# Fitting a minibinder to a formaldehyde-activating enzyme

Let's begin with a phenylalanine. It sits on a strand of our target, a bacterial glutathione-dependent formaldehyde-activating enzyme, in a site that also holds tyrosines, histidines and charged loops.

Here is the target: MTETAETVARTGGCQCGALRFRAEALRRDAHVCHCRMCQKAGGNLFMAFVGVEAADFAWTRGTPGAFRSSPHVARGFCPACGTPLFYRHDDSSYLAVAIGAFDRPETIPLAFQFGKAQRLPQVGQLAEVTDDGPIEQTAPDFARSVKATRRQHPDHDTESWPPTVS

And here is the starting binder, 70 residues long: MKELLKARAKALLDYIKGVHKANPGELRIEVKKHHVQDLLDEFEYAAENGASVEELQDIVNQMISAIEED

A model of the two together, with the target as the first chain:
Amino acid sequence: MTETAETVARTGGCQCGALRFRAEALRRDAHVCHCRMCQKAGGNLFMAFVGVEAADFAWTRGTPGAFRSSPHVARGFCPACGTPLFYRHDDSSYLAVAIGAFDRPETIPLAFQFGKAQRLPQVGQLAEVTDDGPIEQTAPDFARSVKATRRQHPDHDTESWPPTVS
Amino acid sequence: MKELLKARAKALLDYIKGVHKANPGELRIEVKKHHVQDLLDEFEYAAENGASVEELQDIVNQMISAIEED
């Protein structure tokens, strides 16, 4: 009686494209973790995860690096570009996958948050921080140059990456 | 005091394990359980490396907060 899975398959990977994965279904447990370990591991104000049962998850390109952050926990990342990709508790049936690693992260609604005792005050202030506006309007030549030269895998599967220039 | 805190930390993990066992389909509780286990691991590492009573109490407080969060 587990209403745990979203049945729509999703793909994702690291920034550079060395690692790609497929999740056939997602658990309905997408969340933010505010704990200090997640702040460090993601280099960020928090990390956001969604669980994928091991039977629903496959690496489709490459093999992640792993850091044993505690006796029961490994944290996965891309060894080539550093993208944090997952958190795995040894006793769990699932992998907690970084939501930002999915190709369409905006399609994964958050259900709850954790570790509020360690939540940084900036998180609650984000909506009130000065919005500098879109760079496509304020510095369009720079924005085009960045897009044309960035070493970032597209938001969909590829047969190979980066493209070979013959 | 450190021994009392250690016993409390272990009891908090046992508690959330029991709550999860009684609610096996509740994904938020399962995630809570893993988070509380991670905090116990942090407690034990800190205790083995000379953490103060205050530092250990802070970890216990984080475990309590994690259990009590909605």
């Amino acid at each position: 009686m587990t209403e745990t899975a979203e049945t729509v398959a999703r793909t994702g990977g690291c920034q550079c494209g060395a690692l790609r994965f497929r999740a056939e279904a997602l658990r309905r447990d997408a969340h933010v973790c505010h704990c200090r370990m997640c702040q460090k591991a993601g280099g960020n104000l928090f990390m956001a995860f969604v669980g994928v049962e091991a039977a629903d998850f496959a690496w489709t390109r490459g093999t992640p690096g792993a850091f044993r952050s505690s006796p029961h926990v490994a944290r996965g990342f891309c060894p080539a570009c550093g993208t944090p990709l997952f958190y795995r508790h040894d006793d769990s049936s699932y992998l907690a996958v970084a939501i930002g690693a999915f190709d369409r992260p905006e399609t994964i609604p958050l259900a709850f948050q954790f570790g509020k005792a360690q939540r940084l005050p900036q998180v609650g202030q984000l909506a009130e921080v000065t919005d500098d506006g879109p760079i496509e309007q304020t510095a369009p030549d720079f924005a085009r140059s960045v897009k044309a030269t960035r070493r970032q895998h597209p938001d969909h599967d590829t047969e190979s990456w980066p493209p070979t220039v013959s | 005091m450190k021994e009392l805190l250690k016993a409390r930390a272990k009891a908090l993990l046992d508690y959330i394990k029991g709550v999860h066992k009684a609610n096996p389909g509740e994904l938020r509780i399962e995630v809570k359980k893993h988070h509380v286990q991670d905090l116990l691991d942090e407690f034990e590492y800190a205790a083995e490396n000379g953490a103060s009573v205050e530092e250990l109490q802070d970890i216990v407080n984080q475990m309590i907060s994690a259990i009590e969060e909605d």

That phenylalanine is the target's F114. The binder laid its second helix across the site, with its third helix reaching the loop just beyond F114. The structures and binding outcomes I'll describe all came from computation, with nothing measured. Each variant was compared with its parent, the best design up to that point.

## The target's aromatic strands and neighboring loops

We start on the binder's second helix with H34→Y, which was expected to enhance affinity. Histidine had rested against the target's H89, S92 and Y94. Tyrosine kept those partners and reached D91, hydrogen-bonding to its backbone, so the longer ring may have suited this edge of the site. This variant became the parent.

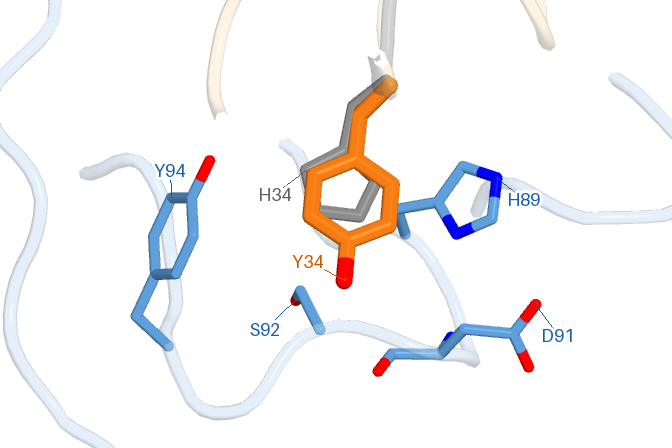
The binder's H34→Y beside target H89, D91, S92 and Y94, with the old side chain gray, the new one orange and target residues blue. Only one of the repeated predictions is pictured each time, with dashes for its possible hydrogen bonds; the text counts only contacts that most of the models share.

A turn earlier, E30→F was strongly disfavored by the calculation. The glutamate had formed a salt bridge with the target's R27 and leaned on Y94. With phenylalanine, the binder could no longer be placed reliably, plausibly because a neutral ring cannot replace that charge pairing.

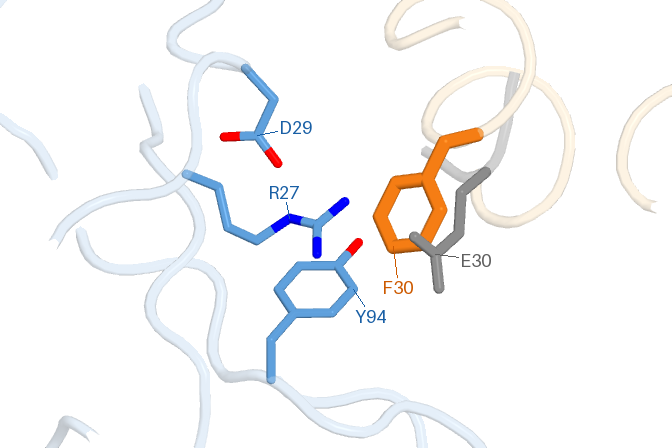
E30→F near target R27, D29 and Y94.

V31→N and L39→Y came together, and the pair was expected to help. Valine had offered only a nonpolar surface to the target's D29, H31 and F112; asparagine hydrogen-bonded to D29 and Y94 while lying against F112 and F114. Farther along the helix, where leucine had no lasting contact, tyrosine reached the target's M37 and hydrogen-bonded to Q118. Either could have contributed, and both were carried forward.

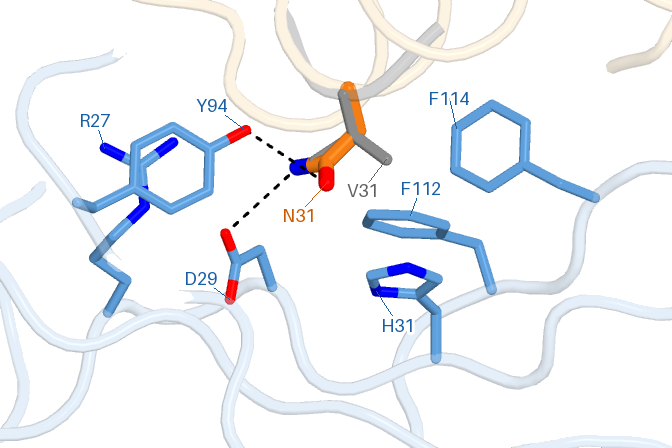
V31→N among target D29, H31, Y94, F112 and F114.

A51→G, in a binder loop, was expected to reduce affinity sharply. The alanine had no regular partner on the target, yet the variant had no dependable binding position. Contacts don't explain this; perhaps glycine's flexibility unsettled the fold.

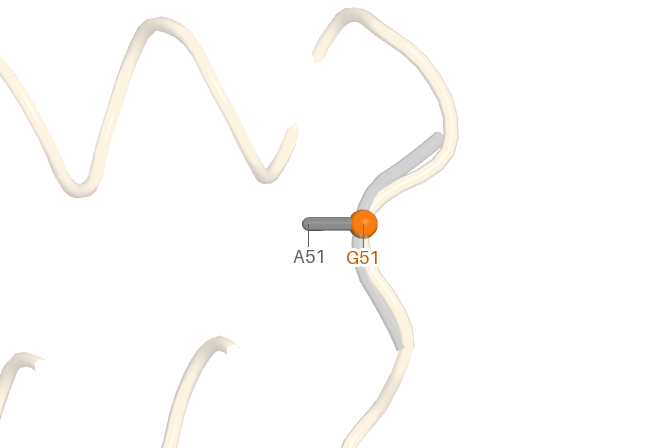
A51→G laid onto the parent's pose, with no target residue close enough to draw.

Back on the second helix, the calculation disfavored N31→A. Alanine touched only the target's F112, giving up the hydrogen bonds to D29 and Y94 and the contact with F114. The binder's Q37 gained a hydrogen bond to target H89, and its Y39 met F114, but apparently these did not compensate. This suggests the amide was useful in its own right.

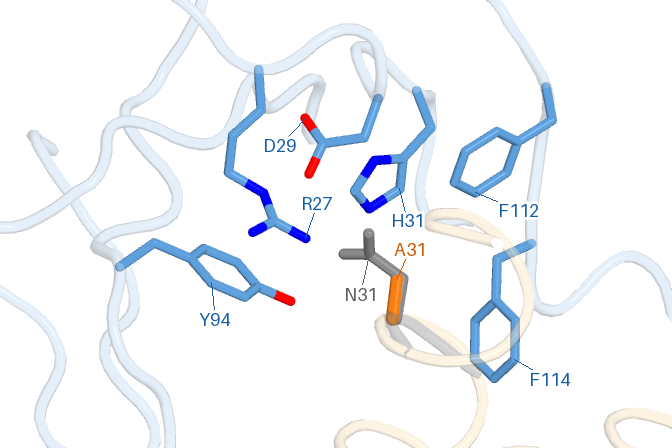
N31→A with target D29, Y94, F112 and F114.

Combining E30→I with D38→E was expected to hurt badly, and no trustworthy pose emerged. Isoleucine removed the charge that had paired with the target's R27. Glutamate lengthened a side chain that had fitted against target M37 and hydrogen-bonded to Y87. The lost charge echoes E30→F, but we can't separate the two effects.

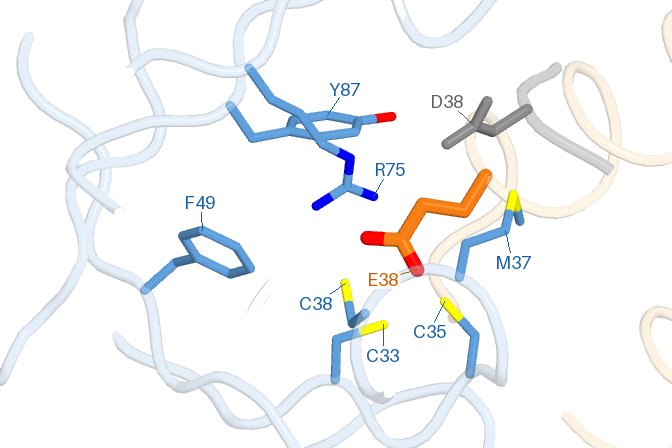
D38→E laid onto the parent's pose, near target C35, M37 and Y87.

## The middle of the helix and its flanks

For H35→L, the calculation favored the variant. Histidine had lain against the target's C33 and F114; leucine sat against C35 and F114, and the binder's Y39 also met C35. A nonpolar side chain probably suited this patch of sulfur and aromatic ring. The binder's Y34 lost its hold on target D91, and its E69 stopped packing against G115, but leucine joined the parent.

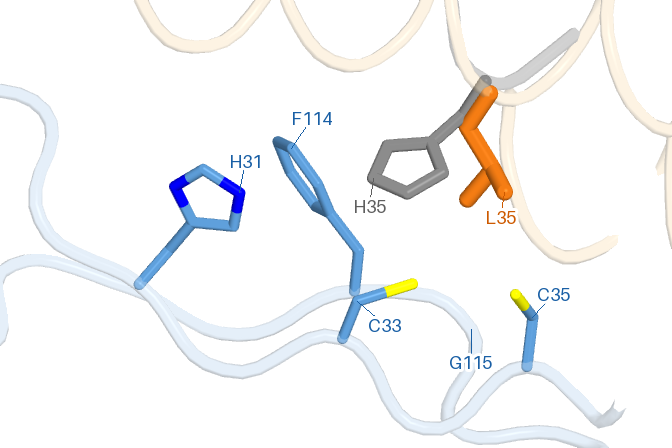
H35→L beside target C33, C35 and F114.

N31→Q left predicted affinity about the same. Glutamine preserved the hydrogen bonds to the target's D29 and Y94, stayed on F114 and traded F112 for H31, while the binder's L27 slipped off target R27. Either length of amide seemed able to serve, and the parent kept asparagine.

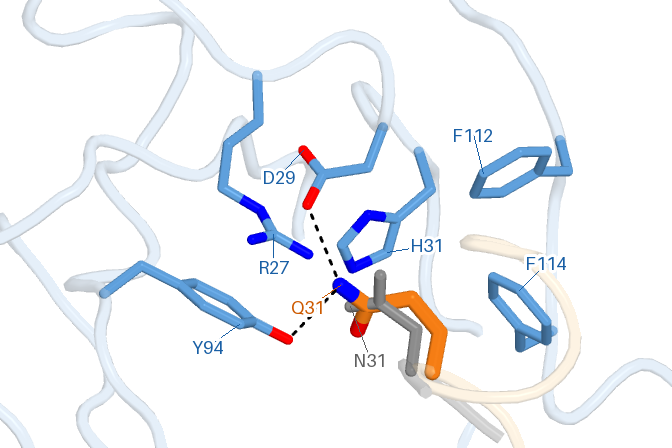
N31→Q among target D29, H31, Y94, F112 and F114.

Y34→R was expected to reduce affinity. Tyrosine had covered the target's H89, S92 and Y94, whereas arginine lay against Y87 and H89. A flexible, charged chain was presumably a poorer match than a ring for the surface around Y94.

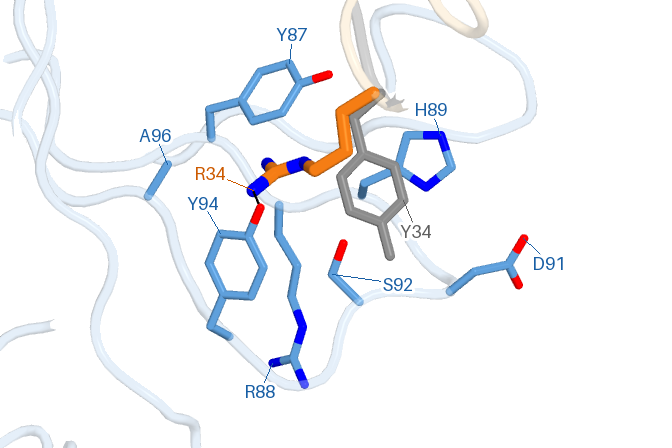
Y34→R near target Y87, H89, S92 and Y94.

The calculation heavily disfavored K32→F, Y39→P and D41→T together, finding no convincing placement for the binder. In the parent, lysine had touched the target's F114, tyrosine had spanned C35, M37 and Q118, and aspartate had hydrogen-bonded to S70 and H72. Proline in mid-helix is a natural suspect, since it interrupts backbone hydrogen bonding, but it was not tried alone.

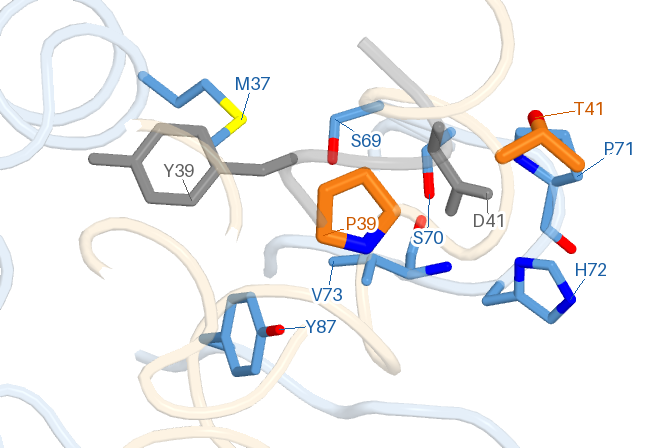
D41→T and Y39→P laid onto the parent's pose, near target M37, S70, P71 and H72.

## The loop beyond F114 and the cysteine patch

On the binder's third helix, S65→V with E69→W was expected to hurt substantially. Valine settled against the target's A117, which serine had only grazed. But glutamate had hydrogen-bonded to the backbone of target G115 and K116, and tryptophan found no stable contact. The binder's Y34 regained target D91, while its Y39 left C35. Losing the carboxylate, a good acceptor for backbone amides, seems the likelier cause.

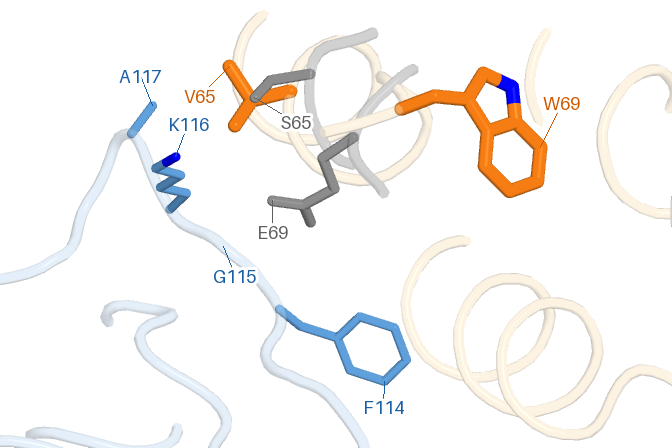
E69→W and S65→V beside target F114, G115, K116 and A117.

Next came Y34→H, L35→F and L40→Y, a combination disfavored by the calculation. Histidine kept tyrosine's partners and added a hydrogen bond to the target's Y94. Phenylalanine extended leucine's footprint to target C33 and G115, and position 40 stayed out of contact. Meanwhile, the binder's Y39 lost target C35 and its Q62 lost a hydrogen bond to Q118. The bulkier ring at 35 may have displaced them, though that was not isolated.

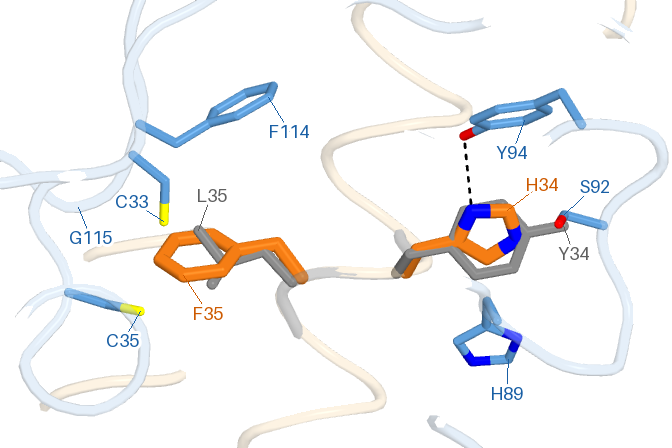
Y34→H and L35→F with target C33, C35, H89, Y94 and F114.

A large reduction in affinity was expected from R28→Q with Y39→R. Glutamine lay on the target's F112 and F114, as arginine had. At 39, however, arginine only brushed target C35 and M37, without tyrosine's hydrogen bond to Q118. The binder's L35 and D38 lost packing too, despite new hydrogen bonds from its Y34 and D38 to target D91 and S70. The contacts point toward position 39, although the lost charge at 28 could also have mattered.

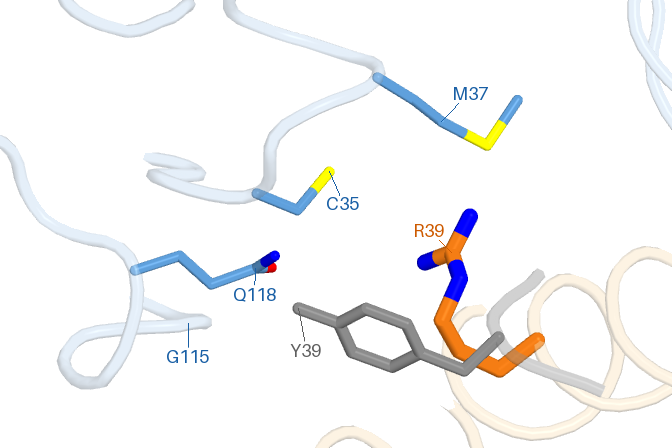
Y39→R near target C35, M37, G115 and Q118.

## Around the rim of the interface

I16→Y, E26→S and K32→N were together expected to enhance affinity. Position 16, on the binder's first helix, and position 26, in a loop, had no persistent target contact before or after. Asparagine touched the target's F114, as lysine had. The binder's Q62 even lost its hydrogen bond to target Q118, and its E69 left F114, so contacts don't account for the gain. All three substitutions passed into the parent.

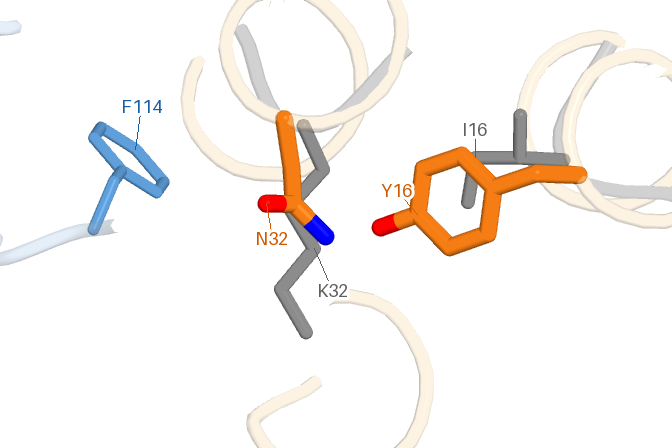
K32→N and I16→Y, with target F114.

Y34→H, now on its own, was expected to make little difference. Histidine gave up the target's D91 and S92, stayed against H89 and Y94, and hydrogen-bonded to Y94; the binder's Q37 picked up target H72. Tyrosine stayed, but its early advantage apparently depended on the surrounding sequence.

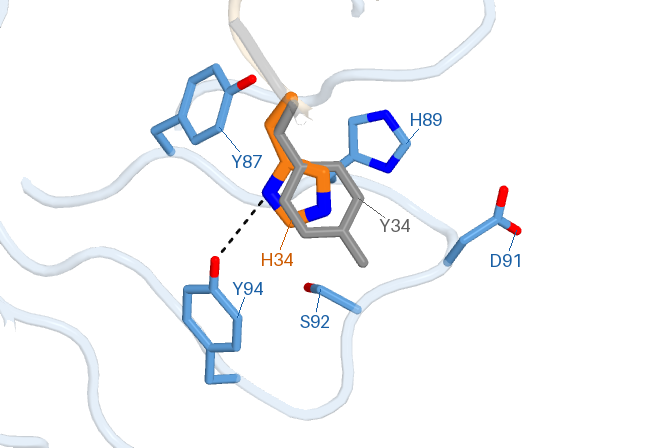
Y34→H beside target H89, D91, S92 and Y94.

L35→M, D41→T and Q62→F were expected to hurt as a group. Methionine kept the target's F114 but exchanged C35 for G115. Threonine merely touched target S70, losing aspartate's hydrogen bonds to S70 and H72, perhaps because it was neutral and had less reach. Phenylalanine added target A117 to glutamine's contact with Q118. The lost hydrogen bonds are a plausible cause, but no single substitution can be blamed.

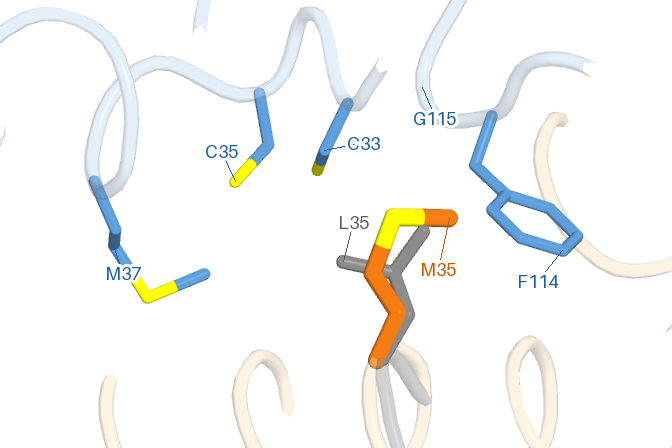
L35→M near target C35, M37, F114 and G115.

At the start of the second helix, L27→N was disfavored by the calculation. Leucine had lain along the target's R27, R28 and D29. Asparagine stayed near D29 and hydrogen-bonded to target E3 and R27, but left R28. Covering the hydrocarbon parts of that charged loop may have been worth more than hydrogen bonds exposed to water.

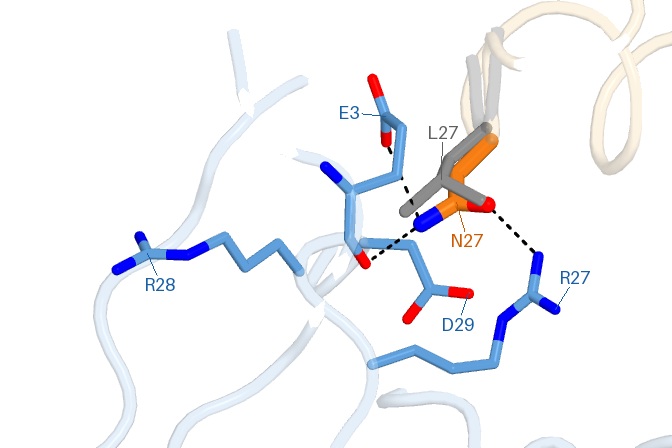
L27→N with target E3, R27, R28 and D29.

## What the target asks of a binder

The best design overall carried I16→Y, E26→S, V31→N, K32→N, H34→Y, H35→L and L39→Y. The calculation strongly favored it over the start and modelled its interface with confidence.

Its sequence was: MKELLKARAKALLDYYKGVHKANPGSLRIENNKYLVQDYLDEFEYAAENGASVEELQDIVNQMISAIEED

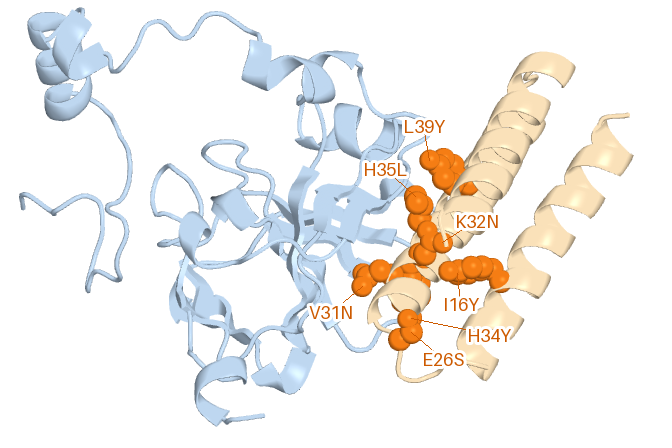
The whole final complex, with the target pale blue, the binder pale orange and side chains that differ from the start as orange spheres.

So what did the predictions favor? Mostly, a second helix that matched polar and nonpolar patches in turn. They preferred leucine at binder position 27 along the target's charged loop, glutamate at 30 opposite R27, and an amide at 31 between D29 and Y94. Position 34 suited a ring, tyrosine or histidine, against target H89 and Y94, and position 35 suited leucine against C35 and F114.

With less certainty, because these positions changed only in combinations, they favored tyrosine at binder position 39 for target M37 and Q118, aspartates at 38 and 41 for Y87, S70 and H72, and glutamate at 69 for the backbone around K116.

The predictions argued against replacing those acidic anchors, shrinking 31 to alanine, making 27 polar, placing arginine at 34 or glycine at 51 and, more tentatively, putting arginine or proline at 39.